Interviewer: The target is a TfoX/Sxy family protein from Alphaproteobacteria, possibly a single domain of it: MAITQNDIDMVLELFDPLAPIKYRKMMGGLTIYAANVTFAIHDPDNGIYLKSDDQTHQFFEDEDLYKFEFEKKDGSVATMNYYPMPERCYDDPEELEVWARRSLDVALRAKAKKKPKKKKP

The starting design is a minibinder of 71 residues: NVLEMLADLGPEFIIFNKKVGFLLKKVLKKSKSVKEVKRYVREIGKEFGVSDADVEDLLRTISEVEEEANQ

Folding the sequences together gives this model.
């Protein structure tokens, strides 16, 4: 499936509590930004995934969710630090804000770790 | 810098398209300029049958990241 305008409108509406929201189209999906960091994606086939880290994995695991998986060339399975957004977030704005801000904090922590002495030219 | 900012999107590239995303991650580590990255994006898109629309969207995103980095 390809990304539709309805998909974009849904993303902007759902994440409005974190506005201003930006999105970028990438390879048929959307990367979603707040505060100049990407914290979520929308995949047209699988829906919204939220970024995670060591501090947040357990919250998703408690919901019986699991990380995005892919198969490596040697046949083993690897994961990415993205989990499906809990389904109730689509219909519960208070839950959505809690989960989305948690993942925004993940993205902000990741940005802080990757800027140790870098300066723009 | 711009190339490091693009490399941070490596996981997202792989999630959206595993084969192409993996190649793009390698390209981002090897490339010396944004122009070089864009050339590889077009070449990989042709080789792996990525739609022209998806290629143009990715090229646009790369340009936007470049603009933000140069502010």
């Amino acid at each position: 499936m390809a990304i539709t305008q309805n998909d974009i409108d849904m993303v902007l509406e759902l994440f409005d509590p974190l506005a201003p929201i930006k999105y970028r189209k990438m390879m048929g999906g959307l990367t979603i930004y707040a505060a100049n960091v990407t914290f979520a994606i929308h995949d047209p086939d699988n829906g919204i995934y939220l970024k995670s880290d060591d501090q947040t994995h357990q919250f998703f695991e408690d919901e019986d969710l699991y990380k995005f998986e892919f198969e490596k060339k040697d046949g083993s399975v690897a994961t990415m630090n993205y989990y499906p957004m809990p389904e109730r977030c689509y219909d519960d704005p208070e839950e959505l804000e809690v989960w989305a801000r948690r993942s925004l904090d993940v993205a902000l922590r990741a940005k802080a770790k990757k800027k140790p002495k870098k300066k723009k030219p | 810098n711009v190339l490091e900012m693009l490399a941070d999107l490596g996981p997202e590239f792989i999630i959206f398209n595993k084969k192409v995303g993996f190649l793009l991650k390698k390209v981002l580590k090897k490339s010396k300029s944004v122009k070089e990255v864009k050339r590889y994006v077009r070449e990989i898109g042709k080789e792996f049958g990525v739609s022209d629309a998806d290629v143009e969207d990715l090229l646009r995103t790369i340009s936007e990241v470049e603009e933000e980095a140069n502010q």

Where do they meet?

Designer: Binder helix 1 lies across the target's Met26, Thr31, Ile41, Met80 and Tyr82. Helix 2 reaches the target's Phe70, and helix 4 runs beside its Arg24, Lys25 and Met27. All the structures and binding changes here come from prediction, not from measurement.

Interviewer: What happens with T61Y and E64D, both in binder helix 4?

Designer: Computed binding stays about level. Tyr61 rests against the target's Arg24 and Met26 as threonine does, but loses the hydrogen bond to its Lys25 backbone. The shorter Asp64 gives up the salt bridge to Arg24. The starting design remains the incumbent, our best so far.

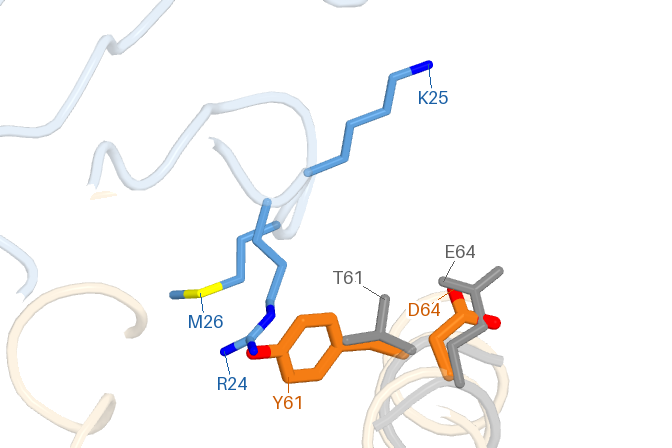
T61Y and E64D by target Arg24, Lys25 and Met26, with the old binder overlaid on the new pose, old side chains gray, new ones orange and target residues blue. Throughout, dashed lines are the polar contacts of just the one model drawn; the text follows the consensus of the predictions, so the two can differ.

Interviewer: How about V20S in helix 2, with D54R and D57P in helix 4?

Designer: Computed binding goes down sharply. In the incumbent, Val20 and Asp54 touch the target's Met27, and Asp57 its Lys25. The mutant has no reliable pose, so I can only suggest that serine removes useful nonpolar surface or that proline disrupts the helix.

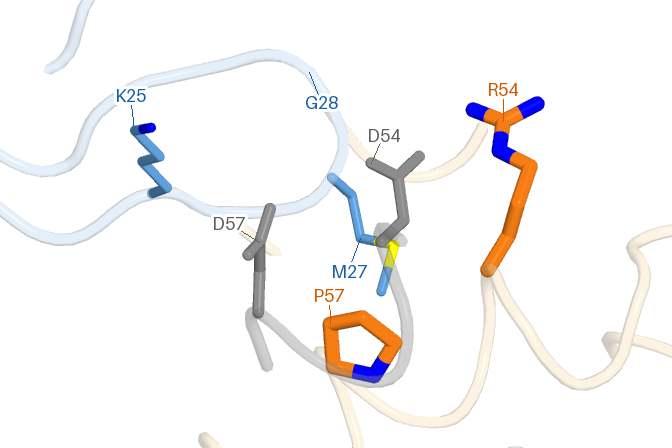
D54R and D57P near target Lys25, Met27 and Gly28.

Interviewer: And L58T with E64D, in helix 4?

Designer: There is no real change in computed binding. Thr58 keeps leucine's contact with the target's Met27 and adds a hydrogen bond to its backbone. Asp64 again loses the target's Arg24, so these effects may cancel, or both may be small.

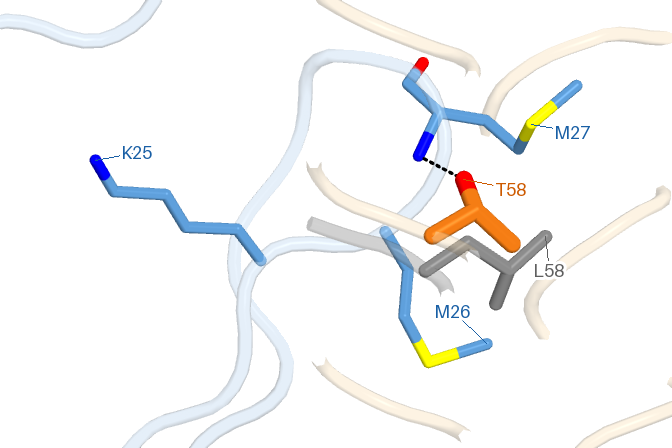
L58T beside target Lys25, Met26 and Met27.

Interviewer: What about E4D and I14L in helix 1, plus N17Y in the following loop?

Designer: A large fall in computed binding. The incumbent's Glu4 pairs with the target's Lys118, Ile14 sits against its Phe70 and Met80, and Asn17 meets its Met27. The mutant's placement is too uncertain to show which disturbance matters.

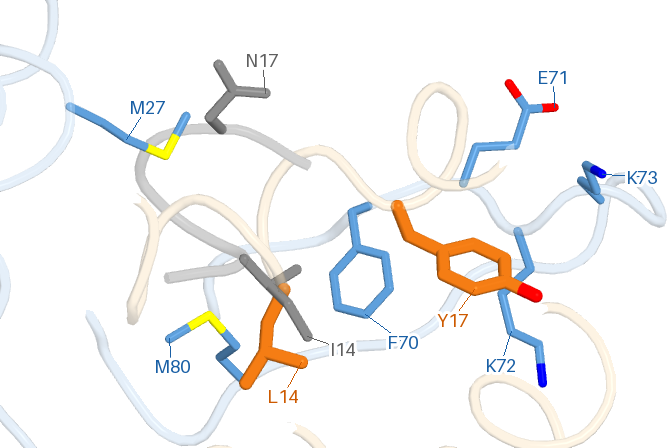
I14L and N17Y with target Met27, Phe70 and Met80.

Interviewer: Suppose we combine E4M and I15L in helix 1 with E64Y.

Designer: Computed binding holds roughly steady. Leu15 meets the same target residues as isoleucine, Ile41, Phe68, Met80 and Tyr82, so that hydrophobic patch seems to accept either shape. Met4 trades a salt bridge for contact with the target's Lys117, and Tyr64 lets go of its Arg24. Neither salt bridge looks essential here.

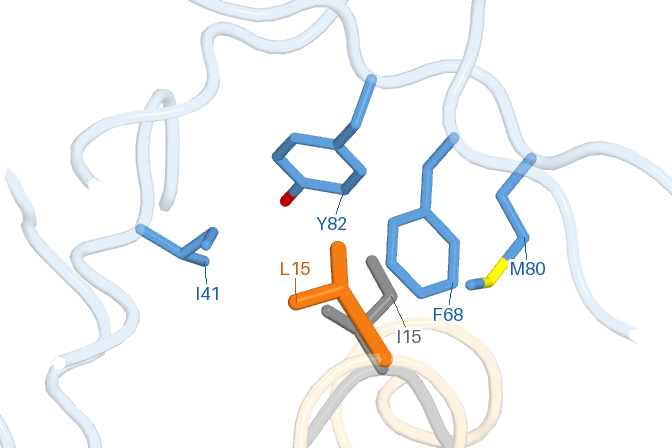
I15L among target Ile41, Phe68, Met80 and Tyr82.

Interviewer: What do N1W, at the binder's tip, and T61Q do?

Designer: They leave computed binding about where it is. Asn1 only grazes the target's Lys118, and tryptophan finds no lasting partner. Gln61 preserves threonine's contacts with the target's Arg24 and Met26 and the hydrogen bond to its Lys25 backbone, so little changes chemically.

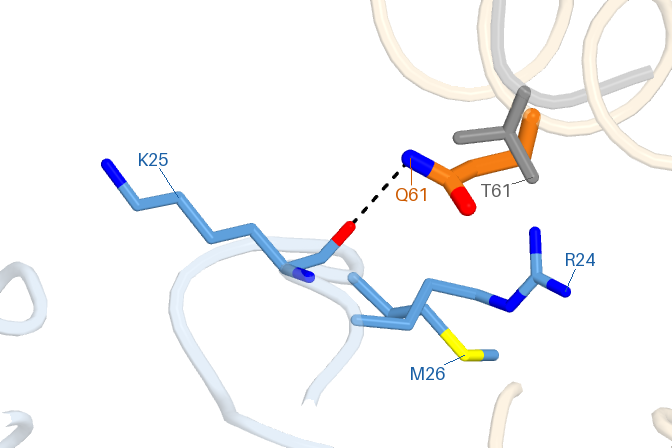
T61Q by target Arg24, Lys25 and Met26, with the old binder overlaid on the new pose.

Interviewer: Take L9F and F16I, both in helix 1.

Designer: Computed binding is essentially unchanged. The larger Phe9 extends leucine's contact with the target's Met26 to its Arg24 and Tyr33. Ile16 keeps the target's Met26, Met27, Gly29 and Ile41 but leaves Leu30 and Thr31. With Phe9 present, at least, position 16 manages without a ring.

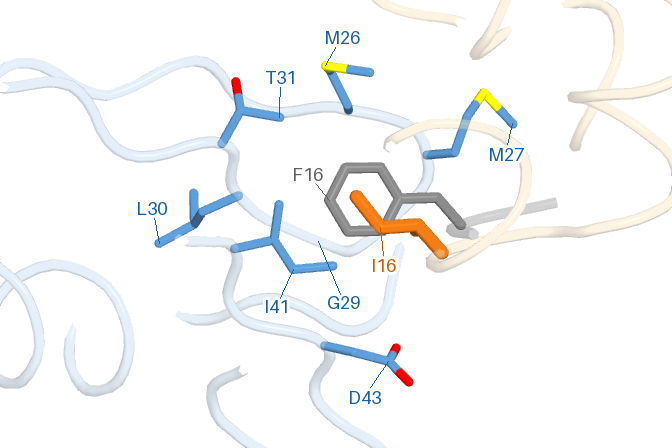
F16I with target Met26, Met27, Gly29, Thr31 and Ile41.

Interviewer: And L58Y with V65W, in helix 4?

Designer: Computed binding goes down. The incumbent's Leu58 lies against the target's Met27, while Val65 just brushes its Arg24. Two bulky rings might crowd this edge, but there is no trustworthy pose to confirm that.

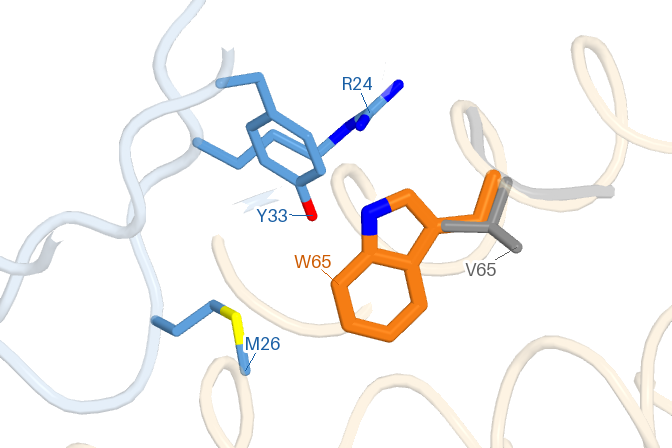
V65W near target Arg24, Met26 and Tyr33, overlaid on the incumbent's pose.

Interviewer: What comes of F16L, with E68R in helix 4?

Designer: Computed binding goes up by a wide margin, and this mutant becomes the incumbent. Leu16 keeps the target's Met26 and Ile41 and reaches Asp43, giving up phenylalanine's contacts from Met27 through Thr31. Nearby, binder Glu12 gains the target's Ile41, Pro11 its Met80 and Phe13 its Met27.

Binder Arg68 loses glutamate's salt bridges to the target's Lys22 and Arg24, and puts a positive charge near the latter. That looks unfavorable, so I suspect leucine lets helix 1 settle better, though neither swap is tested alone.

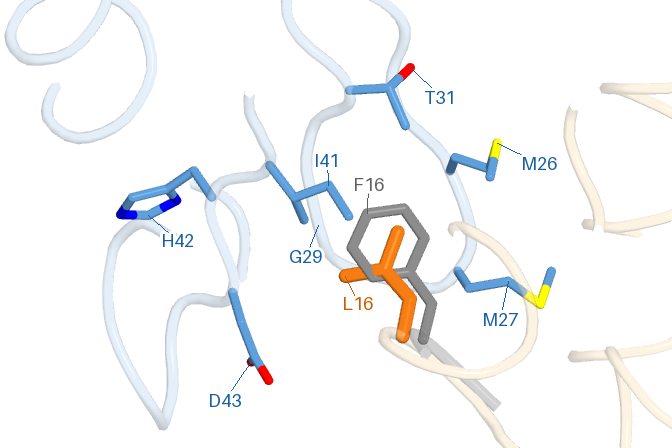
F16L with target Met26, Met27, Ile41 and Asp43.

Interviewer: On that incumbent, what about I14K, with E67R in helix 4?

Designer: Down goes computed binding, and steeply. Lys14 keeps the target's Met80 but loses its Phe70, while binder position 67 makes no steady contact either way. A charged side chain probably cannot replace isoleucine against that aromatic ring.

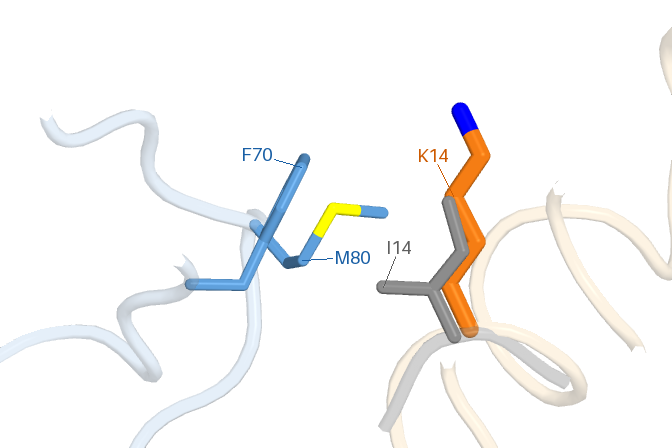
I14K beside target Phe70 and Met80.

Interviewer: How does E12L in helix 1 fare, with F48Y in helix 3?

Designer: Computed binding goes down. The incumbent's Glu12 forms a salt bridge with the target's Lys51 and a hydrogen bond with its Tyr82. Leucine still touches the target's Thr31, Ile41 and Tyr82, but loses both polar links and the contact with Thr38. That is the likelier cause, since binder position 48 has no steady target partner before or after.

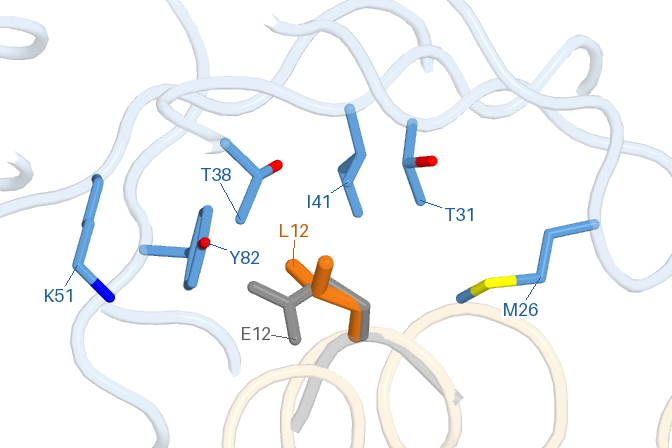
E12L among target Thr31, Thr38, Ile41, Lys51 and Tyr82.

Interviewer: And L16K with V20L?

Designer: The drop in computed binding is large, and no dependable pose emerges. The incumbent's Leu16 lies against the target's Met26 and Ile41, where lysine's charge could be costly even with Asp43 nearby. Enlarging binder Val20 beside the target's Met27 may also contribute.

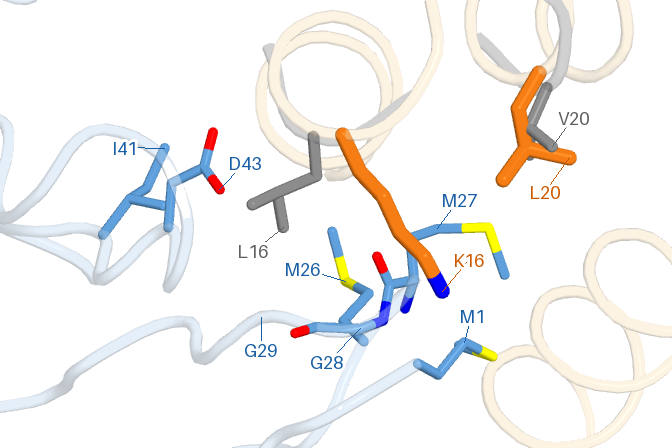
L16K and V20L near target Met26, Met27, Ile41 and Asp43, overlaid on the incumbent's pose.

Interviewer: What about I14H with V65Q?

Designer: Computed binding goes down a long way. Histidine puts a polar ring where Ile14 meets the target's Phe70 and Met80, whereas Val65 hardly reaches its Arg24. I suspect position 14, but the mutant's pose is too uncertain to check.

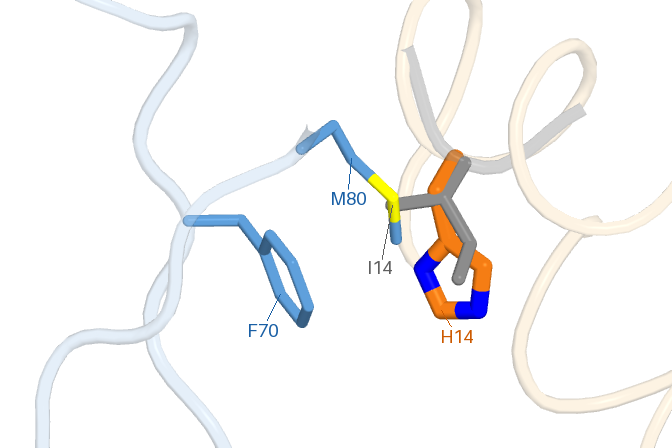
I14H by target Phe70 and Met80, overlaid on the incumbent's pose.

Interviewer: Consider L9M, L16N and D54W together.

Designer: This mutant has far lower computed binding, and no credible pose. In the incumbent, Leu9 only skims the target's Arg24, Met26 and Tyr33, and Asp54 its Met27. Leu16 is more closely engaged, so a polar asparagine beside the target's Met26 and Ile41 is a plausible cause, though tryptophan's bulk could matter too.

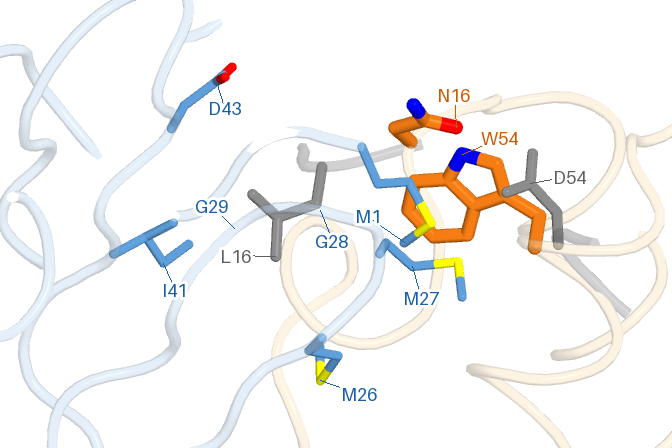
L16N and D54W near target Met26, Met27, Ile41 and Asp43, overlaid on the incumbent's pose.

Interviewer: What happens with E47G in helix 3 and T61V?

Designer: Computed binding goes up, making this the new incumbent. Val61 keeps threonine's contact with the target's Met26 and adds its Arg24, while binder Arg60 gains a hydrogen bond to the target's Lys25 backbone. Replacing a hydroxyl with a methyl may suit these nonpolar contacts. Binder position 47 has no steady contact before or after, but an indirect effect remains possible.

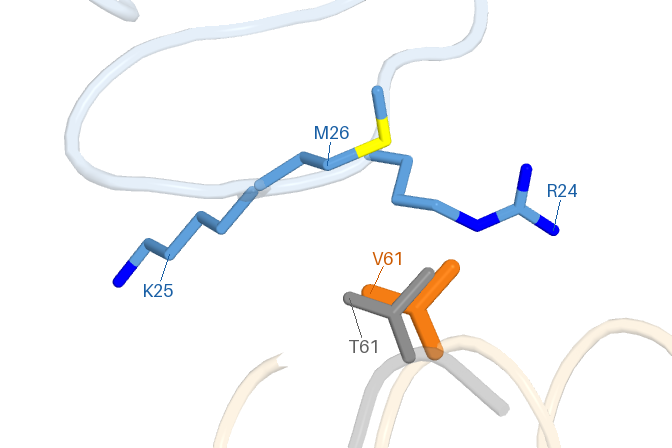
T61V beside target Arg24, Lys25 and Met26.

Interviewer: And I14E, with F22L in helix 2?

Designer: That pair sends computed binding down. Glu14 retains the target's Met80 but loses its Phe70, and Leu22 also loses the contact phenylalanine makes with that ring. Uncovering it from both positions probably explains the decline, though I cannot divide the cost.

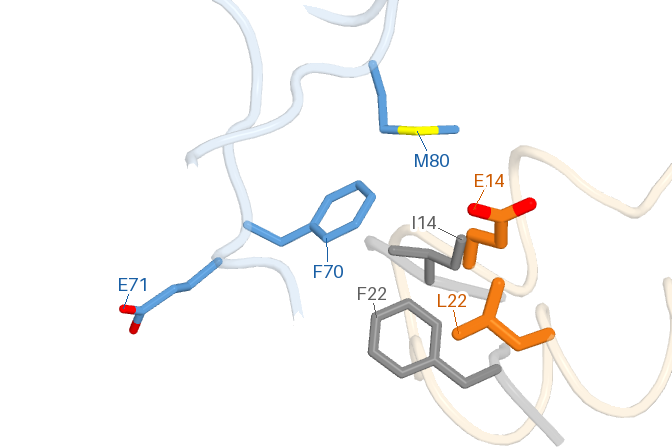
I14E and F22L around target Phe70, Glu71 and Met80.

Interviewer: How about N17H, K26D in helix 2, and R68D?

Designer: Computed binding goes up, and the mutant takes over as incumbent. Binder Asp68 gives up arginine's hydrogen bond to the target's Asn36, but replaces the like-charge approach to its Arg24 with a salt bridge. His17 touches the target's Met27 as asparagine does, and binder position 26 has no steady contact either way. The charge reversal at 68 is the clearest explanation, although it is not isolated.

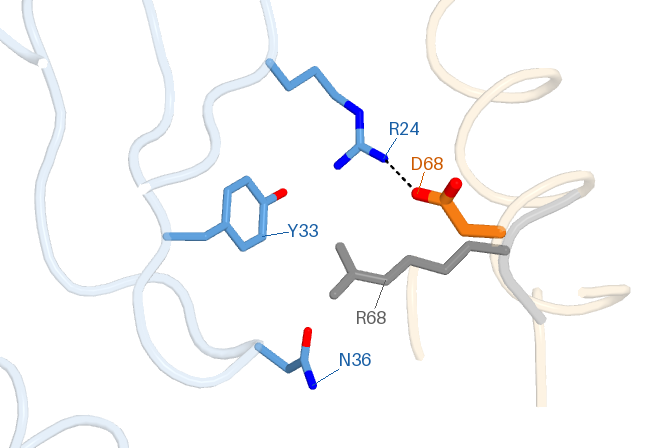
R68D with target Arg24, Tyr33 and Asn36.

Interviewer: What do F22Q and L58F do?

Designer: Computed binding goes down heavily. The incumbent's Phe22 spans the target's Phe70, Lys72 and Lys73. Glutamine keeps Phe70 and hydrogen bonds to the target's Glu71 backbone, but leaves the lysines, and binder Lys18 loses its own bond to that backbone.

Phe58 presses against the target's Met26 and Met27, where leucine only grazes Met27. Meanwhile binder Phe13 loses the target's Met27, and Leu16 its Asp43. Either the missing ring or the added bulk could be unsettling the fit.

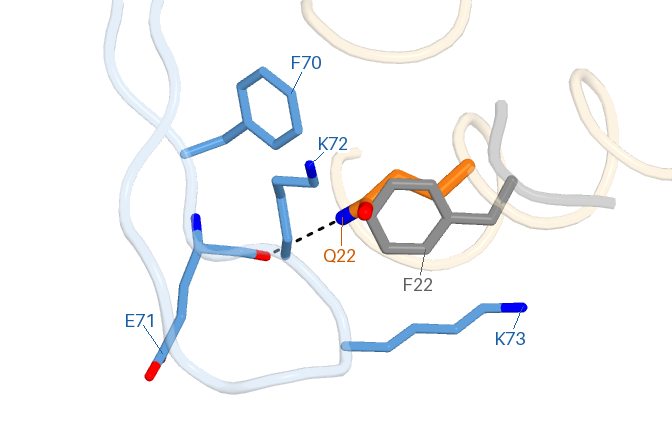
F22Q beside target Phe70, Glu71, Lys72 and Lys73.

Interviewer: And E12V, F48Y and E64K?

Designer: Computed binding suffers a large drop. Val12 touches the target's Met26, Thr31 and Ile41, but loses glutamate's links to Lys51 and Tyr82. Lys64 replaces a salt bridge to the target's Arg24 with a glancing, like-charged contact, and Tyr48 loses a faint touch on its Lys73. Losing Glu12 probably matters, although both mutants that replace it also carry F48Y.

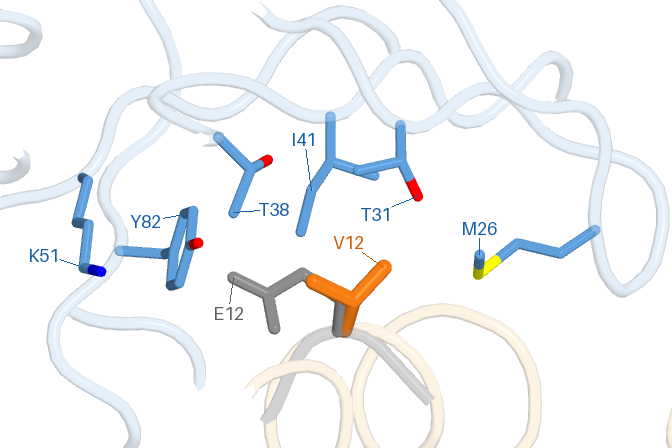
E12V among target Met26, Thr31, Ile41, Lys51 and Tyr82.

Interviewer: Which design comes out best overall?

Designer: The one carrying F16L, N17H, K26D, E47G, T61V and E68D relative to the start. Its computed binding is far higher, and its interface is predicted with confidence.

Its sequence is: NVLEMLADLGPEFIILHKKVGFLLKDVLKKSKSVKEVKRYVREIGKGFGVSDADVEDLLRVISEVEEDANQ

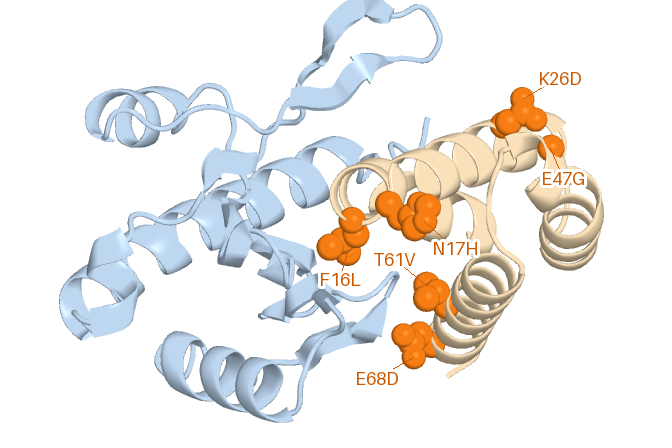
The whole final complex, with the target pale blue, the binder pale orange and side chains that differ from the start as orange spheres.

Interviewer: So what does this target want from a binder?

Designer: The predictions favor a hydrophobic face on helix 1, though swaps made in groups leave each position's share an inference. That means binder Leu16 against the target's Met26 and Ile41, Ile14 against its Phe70 and Met80, and isoleucine or leucine at 15 by its Phe68 and Tyr82. Alongside, they favor binder Glu12 pairing with the target's Lys51 and Tyr82, and Phe22 covering its Phe70.

On helix 4, they favor binder Val61 against the target's Met26 and an acidic residue at 68 facing its Arg24. The salt bridge from binder Glu64 seems dispensable in the starting design.

They count against polar or charged side chains at binder positions 14 and 16, nonpolar replacements for Glu12, losing the ring at 22, and aromatic bulk at 58. Even leucine at 14 appears only in a mutant with lower computed binding, so isoleucine is the safer choice there.